Student: The target is Protein TusB from Vibrio: MLHIIQSQQAIKKALFYIVSSDTILLIEDGVYCASQNHEFYQMVSGKNVFALAEDIDARGLRPYTGNDICCIDYSGFVDLTAKNIASMTWV

The starting antibody Fv is: VH: EVQLVESGGGLVQPGGSLRLSCAASGFTFSSDDMNWVRQAPGKGLEWVANIGTDGDQTYYVDSVRGRFTISRDNAKNSLYLQMNSLRAEDTAVYYCAREGWYSGVYPPNTFTYWGQGTLVTVSS VL: DIQMTQSPSTLSASVGDRVTITCRASQSIGHSLAWYQQKPRKAPKLLIYKASFLLSGVPSRFSGSGSGTEFTLTISSLQPDDFATYYCQQGYNNLLTFGGGTKVEIK

Predicted structure:
């Protein structure tokens, strides 16, 4: 299952429903969780995590993005959603 | 089309120096981390060095730290490896490797494109 | 240093065989593992990133699995083009390391 995280706080709720086979995509303010300096980074670290590069770049986060976070553009986003029939968005 | 072309390899004596170059084309060079990876004849792959997009952050394998310097010139789309105090164990094919965008994904610390390699032989 | 141990070092197989290569990390690396294919006198080619994601254009007979410390590369039905050496590589930290390689040979 694909979990789309749109805000920093949404990760807290989503973690109760994320299993090891699931994929996490960080978008909008959710991309702050990708920063090594952010308090919520430990909640995503070690999981199967992607982040939208446009949202990372808009917030200046590229230098701080964890080595375990894979950035994608919109074409990668479309591909990721196509590979995951089921998805859930957390606001 | 992404292209990476290495040059500057050759025969050098122990204690000598060489400067490798990698000419990049077909992508925004300044947006990607660049790496050198080497392979001794008949042996496996060994990562050598990484340089960040601005050239300010560098990482090296322990065996070359203090002897090799990775650098880049983003205006010339070029990556360099200055190799000093060369040893016989530095003999290898040296590959220029791009850590960057491939088909909508940027896999961190992963080499999405490779050059053809340039041979460095350190021998008396 | 994160040490990567590949097995087997050499594997003999026939066209059509299912081939499995394993890679073990000396500590947990999460999903930060890549697989490369290298043919003689050629540069390596990326096949798989984040342990299980095929790079665009890689044939679907290749698959990767694993997380933490144990990883596998599987070729579901070996083709003539697949006789090569395969390397795993960890990308968890800034000091990147490769496995020792697995040479897949014609039986």
């Amino acid at each position: 299952m694909l979990h789309i995280i749109q805000s920093q706080q949404a990760i807290k709720k989503a973690l109760f429903y994320i299993v090891s086979s699931d994929t996490i995509l960080l978008i909008e303010d959710g991309v702050y969780c990708a920063s090594q300096n952010h308090e919520f980074y430990q909640m995503v670290s070690g999981k199967n995590v992607f982040a939208l590069a446009e949202d990372i770049d808009a917030r200046g986060l590229r230098p701080y993005t964890g080595n375990d976070i894979c950035c994608i553009d919109y074409s990668g986003f479309v591909d990721l959603t196509a590979k995951n029939i089921a998805s859930m968005t957390w606001v | 089309e992404v292209q990476l072309v290495e040059s500057g390899g050759g025969l050098v004596q122990p204690g000598g120096s060489l400067r490798l170059s990698c000419a990049a084309s077909g992508f925004t060079f300044s947006s990607d981390d660049m790496n050198w990876v080497r392979q001794a004849p008949g042996k496996g792959l060994e990562w050598v060095a990484n340089i960040g997009t601005d050239g300010d952050q560098t990482y090296y394998v322990d065996s070359v730290r203090g002897r090799f310097t990775i650098s880049r010139d983003n205006a010339k789309n070029s990556l360099y490896l200055q190799m000093n105090s060369l040893r016989a164990e530095d003999t290898a094919v040296y590959y220029c490797a791009r850590e960057g965008w491939y088909s909508g994904v940027y896999p961190p610390n992963t080499f999405t494109y490779w050059g053809q390699g340039t041979l460095v032989t350190v021998s008396s | 240093d994160i040490q990567m141990t590949q097995s087997p070092s050499t594997l003999s197989a026939s066209v059509g065989d299912r081939v499995t290569i394993t890679c073990r990390a000396s500590q947990s690396i999460g999903h930060s593992l890549a697989w490369y294919q290298q043919k003689p006198r050629k540069a390596p080619k990326l096949l798989i990133y984040k342990a299980s994601f095929l790079l665009s254009g890689v044939p679907s007979r290749f698959s990767g699995s694993g997380s933490g410390t144990e990883f596998t590369l599987t070729i579901s039905s070996l083709q003539p083009d697949d006789f090569a050496t395969y390397y795993c590589q960890q990308g968890y930290n800034n000091l990147l390391t490769f496995g020792g390689g697995t040479k897949v040979e014609i039986k």

Tutor: All structures and binding effects here are computed predictions, not experimental findings.

Student: With each chain numbered sequentially, the first mutant changes VH tryptophan 101 to leucine, VL histidine 31 to glutamine and VL lysine 50 to tyrosine. Trp101 packs on target Ala53 and Cys71 through Asp73, while His31 and Lys50 hydrogen-bond to the target backbone at Gly46 and Asp68, respectively. True or false: this strengthens binding.

Tutor: False; predicted binding is far weaker, with no reliable placement on the target. No single mutation can be blamed, and we keep the starting design.

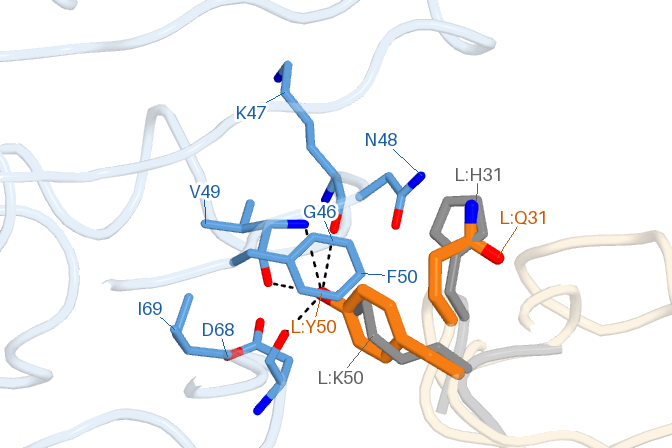
VL lysine 50 to tyrosine and histidine 31 to glutamine near target Gly46, Asn48 and Asp68, with old side chains gray, new ones orange and target residues blue. Dashes in these pictures mark polar contacts in a single prediction; a bond that most other predictions lack is treated as absent in the text.

Student: What's the likely effect of VL histidine 31 to lysine alone? Besides bonding to target Gly46, this CDR-L1 histidine rests against Asn48.

Tutor: Likely a gain in binding. Lys31 gives up Gly46 but both packs on and hydrogen-bonds to Asn48, and VL Lys50 gains a bond to the backbone of target Lys47. A flexible donor may suit this polar loop better. This becomes the working design.

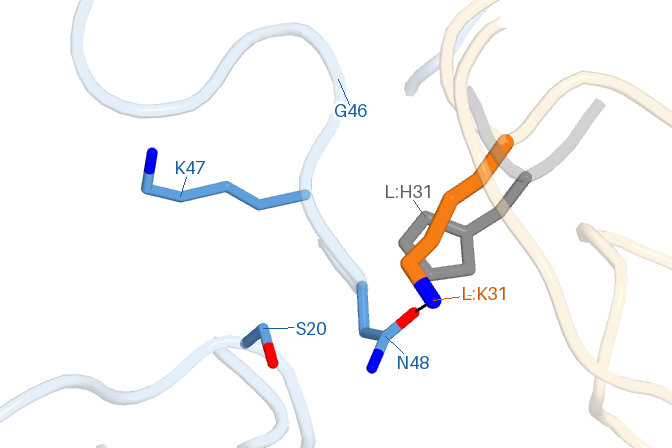
VL histidine 31 to lysine beside target Gly46, Lys47 and Asn48.

Student: VH Pro108, in CDR-H3, lies against target Asn67, Ile69 and Cys70. Is proline 108 to glutamine likely to hurt?

Tutor: Yes, it likely does. Glutamine retains only Asn67, and VL Lys50 loses its bond to target Lys47. The compact ring probably fits the nonpolar Ile69 and Cys70 better, so proline stays.

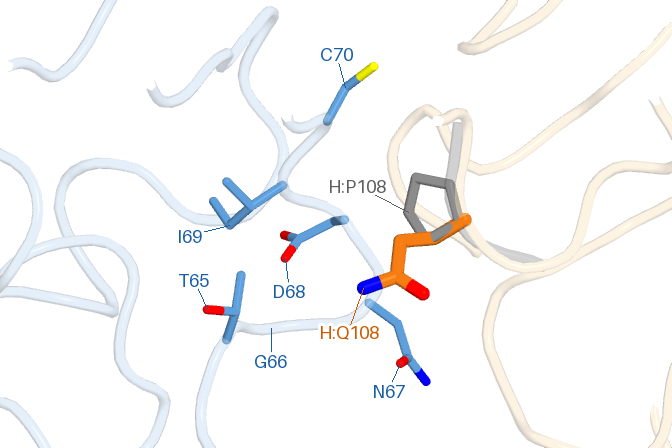
VH proline 108 to glutamine near target Asn67, Ile69 and Cys70.

Student: VL Lys50, in CDR-L2, bonds to the target backbone at Lys47 and Asp68 and packs on Cys70. True or false: lysine 50 to arginine strengthens binding.

Tutor: False; modelled binding gets weaker. Arginine keeps both bonds but leans on Asp68 instead of Cys70. The charge is the same, so its broader tip may be the problem. We keep lysine.

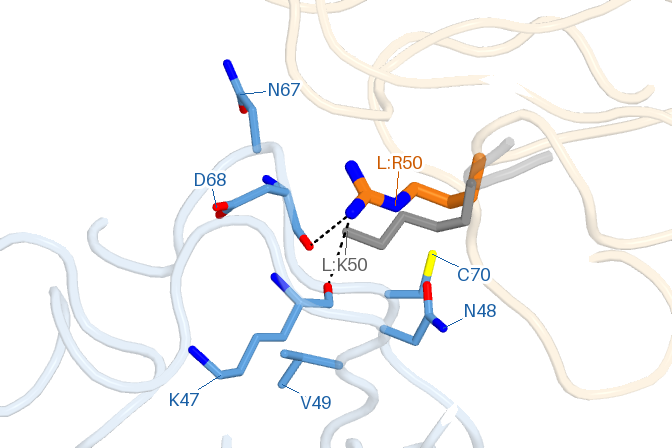
VL lysine 50 to arginine among target Lys47, Asp68 and Cys70.

Student: What about VL tyrosine 49 to leucine? This framework residue sits against target Phe50 and Cys70.

Tutor: Likely a loss in binding. Leucine leaves Phe50 and only grazes Cys70, while VL Phe53 shifts from target Asn48 toward Leu80 and Lys83. Leucine seems too short to cover this nonpolar patch, so tyrosine remains.

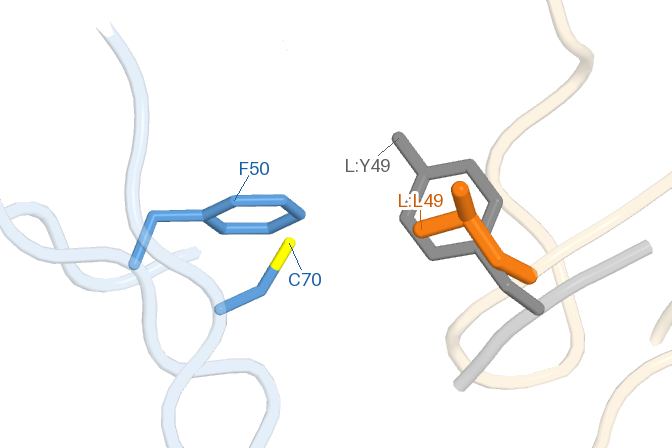
VL tyrosine 49 to leucine beside target Phe50 and Cys70.

Student: VL Gly91, in CDR-L3, only brushes target Asn67. Would glycine 91 to leucine hurt?

Tutor: Yes, it is predicted to hurt badly, and we drop it. Leucine has the same faint contact, so the contacts don't explain this. Perhaps it crowds the antibody's own loops.

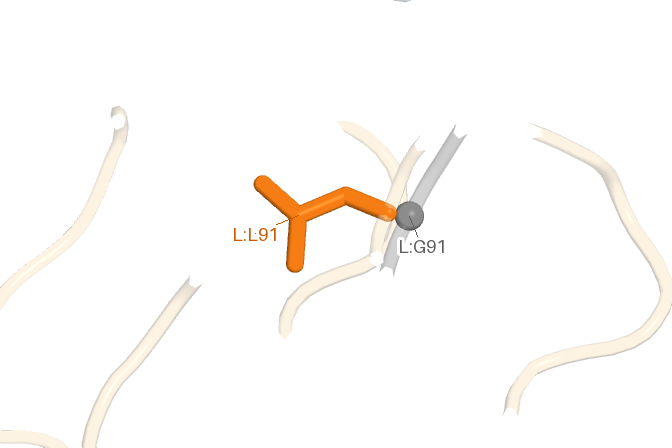
VL glycine 91 to leucine, with no target residue close enough to be drawn.

Student: VH Gly104, in CDR-H3, makes a backbone-to-backbone hydrogen bond with target Asp73. True or false: glycine 104 to leucine improves binding.

Tutor: False; computed binding is far weaker, and no dependable complex emerges. A branched, greasy side chain may sit poorly near the acidic Asp73 or disturb the loop. Glycine stays.

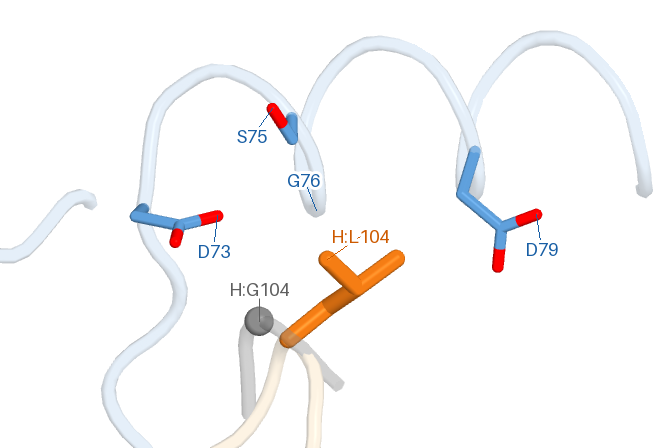
VH glycine 104 to leucine near target Asp73, Ser75, Gly76 and Asp79.

Student: VL Gly30, in CDR-L1, makes only glancing contact with target Gly46. What should I expect from glycine 30 to proline?

Tutor: Likely no real change. Proline settles against Gly46, but VL Lys50 comes away from target Cys70, and the two may cancel. The working design is unchanged.

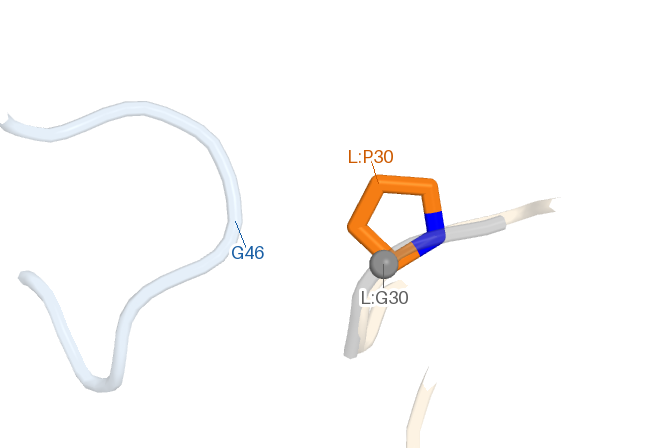
VL glycine 30 to proline beside target Gly46.

Student: Is VL phenylalanine 53 to leucine likely to hurt? That CDR-L2 ring packs on target Asn48 and Phe50.

Tutor: Yes, the predicted loss is large. Leucine holds only Phe50. VL Lys31 also stops packing on target Asn48, and VL Tyr49 on target Phe50. The ring seems to support its neighbors' contacts too, so we keep it.

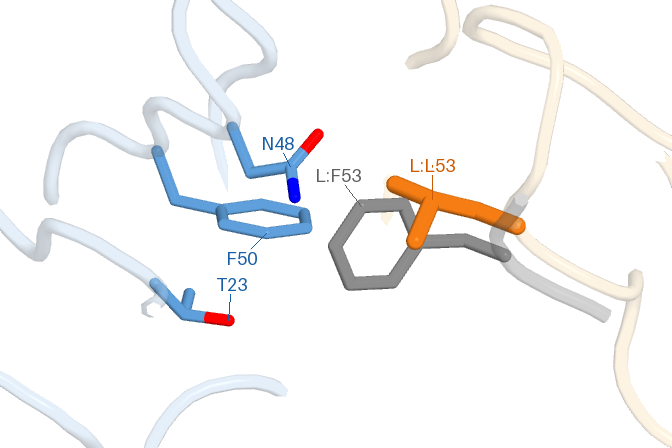
VL phenylalanine 53 to leucine near target Thr23, Asn48 and Phe50.

Student: This mutant combines VH serine 103 to lysine, VH threonine 112 to alanine and VL glycine 30 to histidine. Ser103 skims target Asp79, Thr112 has no lasting target contact, and Gly30 skims Gly46. True or false: binding gets stronger.

Tutor: True, predicted binding improves, and all three enter the working design. His30 hydrogen-bonds to target Ser45 and Asp68 and packs on Gly46 and Asp68, while VL Ser32 gains a bond to Asp68. Lys103 only brushes target Ser75 and Asp79, and Ala112 stays out of contact. The new polar network is a plausible cause, but no mutant separates the three.

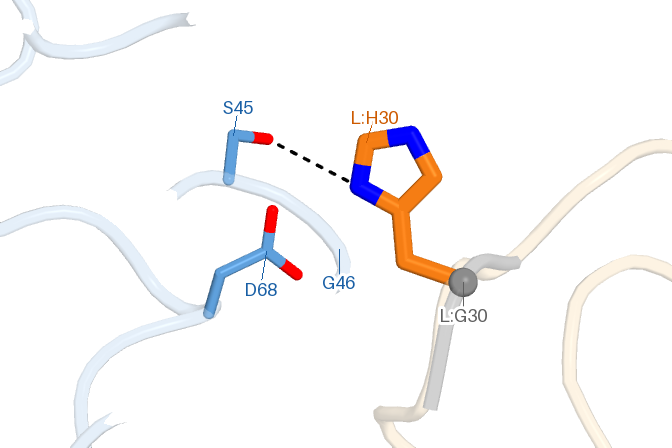
VL glycine 30 to histidine beside target Ser45, Gly46 and Asp68.

Student: What's the likely effect of VH proline 108 to arginine, given proline's packing on target Asn67, Ile69 and Cys70?

Tutor: Likely about the same binding. Like glutamine, arginine loses Ile69 and Cys70, but it adds a hydrogen bond to Asn67, which may compensate. We stay with proline.

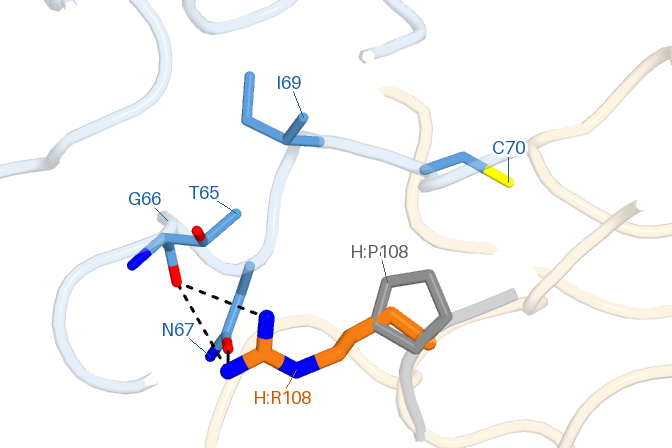
VH proline 108 to arginine near target Asn67, Ile69 and Cys70.

Student: Now take VH proline 108 to phenylalanine, VL lysine 31 to aspartate and VL lysine 50 to histidine together. Pro108 has those same contacts, Lys31 lies against target Lys47 and Asn48, and Lys50 bonds to the Asp68 backbone. Does this hurt?

Tutor: Yes, predicted binding falls sharply, with no trustworthy bound structure, so none is kept. Removing positive charges and adding a negative one near target Asp68 could be costly, as could the bulky ring, but their effects can't be told apart.

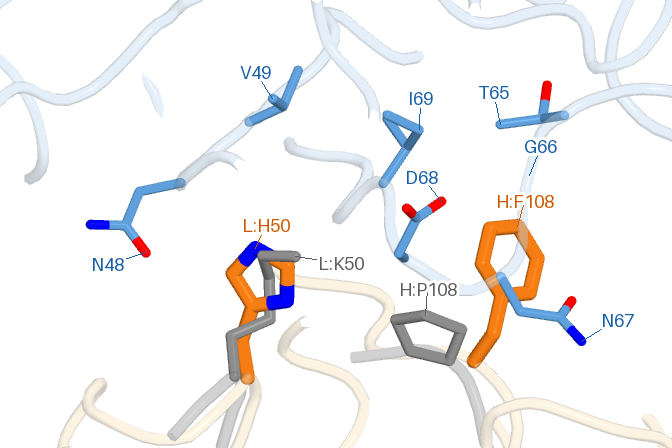
VL lysine 50 to histidine and VH proline 108 to phenylalanine near target Asn48, Asn67, Asp68 and Ile69.

Student: VL Tyr92, in CDR-L3, hydrogen-bonds through its backbone to target Asn67. True or false: tyrosine 92 to phenylalanine strengthens binding.

Tutor: False; modelled binding is essentially unchanged. The backbone bond survives, suggesting that the hydroxyl adds little. Tyrosine stays.

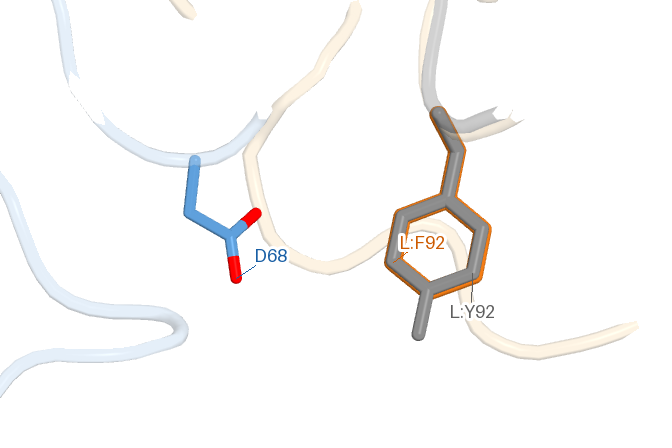
VL tyrosine 92 to phenylalanine near target Asp68.

Student: VL Ser32, in CDR-L1, hydrogen-bonds to target Asp68. What would serine 32 to asparagine do?

Tutor: Likely strengthen binding. Asparagine keeps that bond, and VL Lys50 gains one to the backbone of target Asn67. The longer amide may hold this loop where Lys50 can reach it better. Asn32 joins the working design.

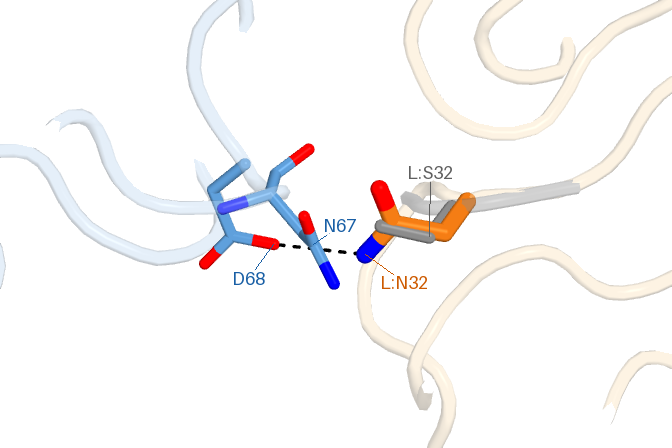
VL serine 32 to asparagine beside target Asn67 and Asp68.

Student: Is VH glycine 104 to arginine likely to hurt? Glycine still has its backbone bond to target Asp73.

Tutor: Yes, it likely does, and we keep glycine. Arginine preserves that bond, packs on Asp73, Ser75, Gly76 and Asp79, and forms a salt bridge with Asp79. However, VL Lys50 loses its bond to target Asp68. Making room for a large side chain here may shift the antibody at a cost elsewhere, which would also fit the leucine result.

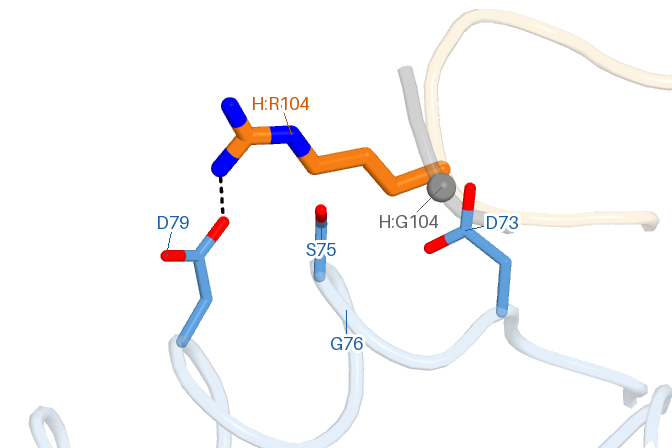
VH glycine 104 to arginine near target Asp73, Ser75, Gly76 and Asp79.

Student: Which design is best overall?

Tutor: The one carrying VH Lys103 and Ala112 with VL His30, Lys31 and Asn32. It has a confidently modelled interface and is predicted to bind far better than the start: VH: EVQLVESGGGLVQPGGSLRLSCAASGFTFSSDDMNWVRQAPGKGLEWVANIGTDGDQTYYVDSVRGRFTISRDNAKNSLYLQMNSLRAEDTAVYYCAREGWYKGVYPPNTFAYWGQGTLVTVSS VL: DIQMTQSPSTLSASVGDRVTITCRASQSIHKNLAWYQQKPRKAPKLLIYKASFLLSGVPSRFSGSGSGTEFTLTISSLQPDDFATYYCQQGYNNLLTFGGGTKVEIK

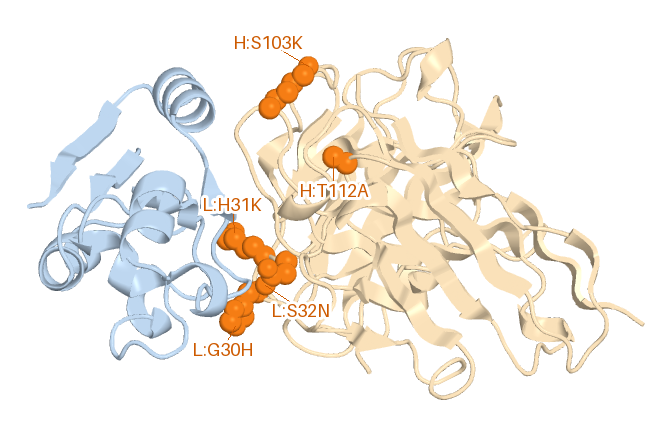
The whole final complex, with the target pale blue, the binder pale orange and side chains that differ from the start as orange spheres.

Student: So what does this target want from a binder?

Tutor: The predictions favor a CDR-H3 that runs along the target's strand, with VH Gly104 and Tyr106 making backbone bonds to Asp73 and Cys71, and VH Trp101 and Val105 packing on Ile72. They favor aromatic rings at VL 49 and 53, covering target Phe50, Cys70 and Asn48.

For the target loops spanning Ser45 to Asn48 and Asn67 to Asp68, they favor hydrogen-bond donors: lysine at VL 31 and 50, asparagine at VL 32, and probably histidine at VL 30. VL 92 accepts tyrosine or phenylalanine, and VH 108 proline or arginine.

They argue against leucine in place of the VL 49 and 53 rings, arginine at VL 50, glutamine at VH 108, and bulk at VH 104 or VL 91, even where it brings a new salt bridge.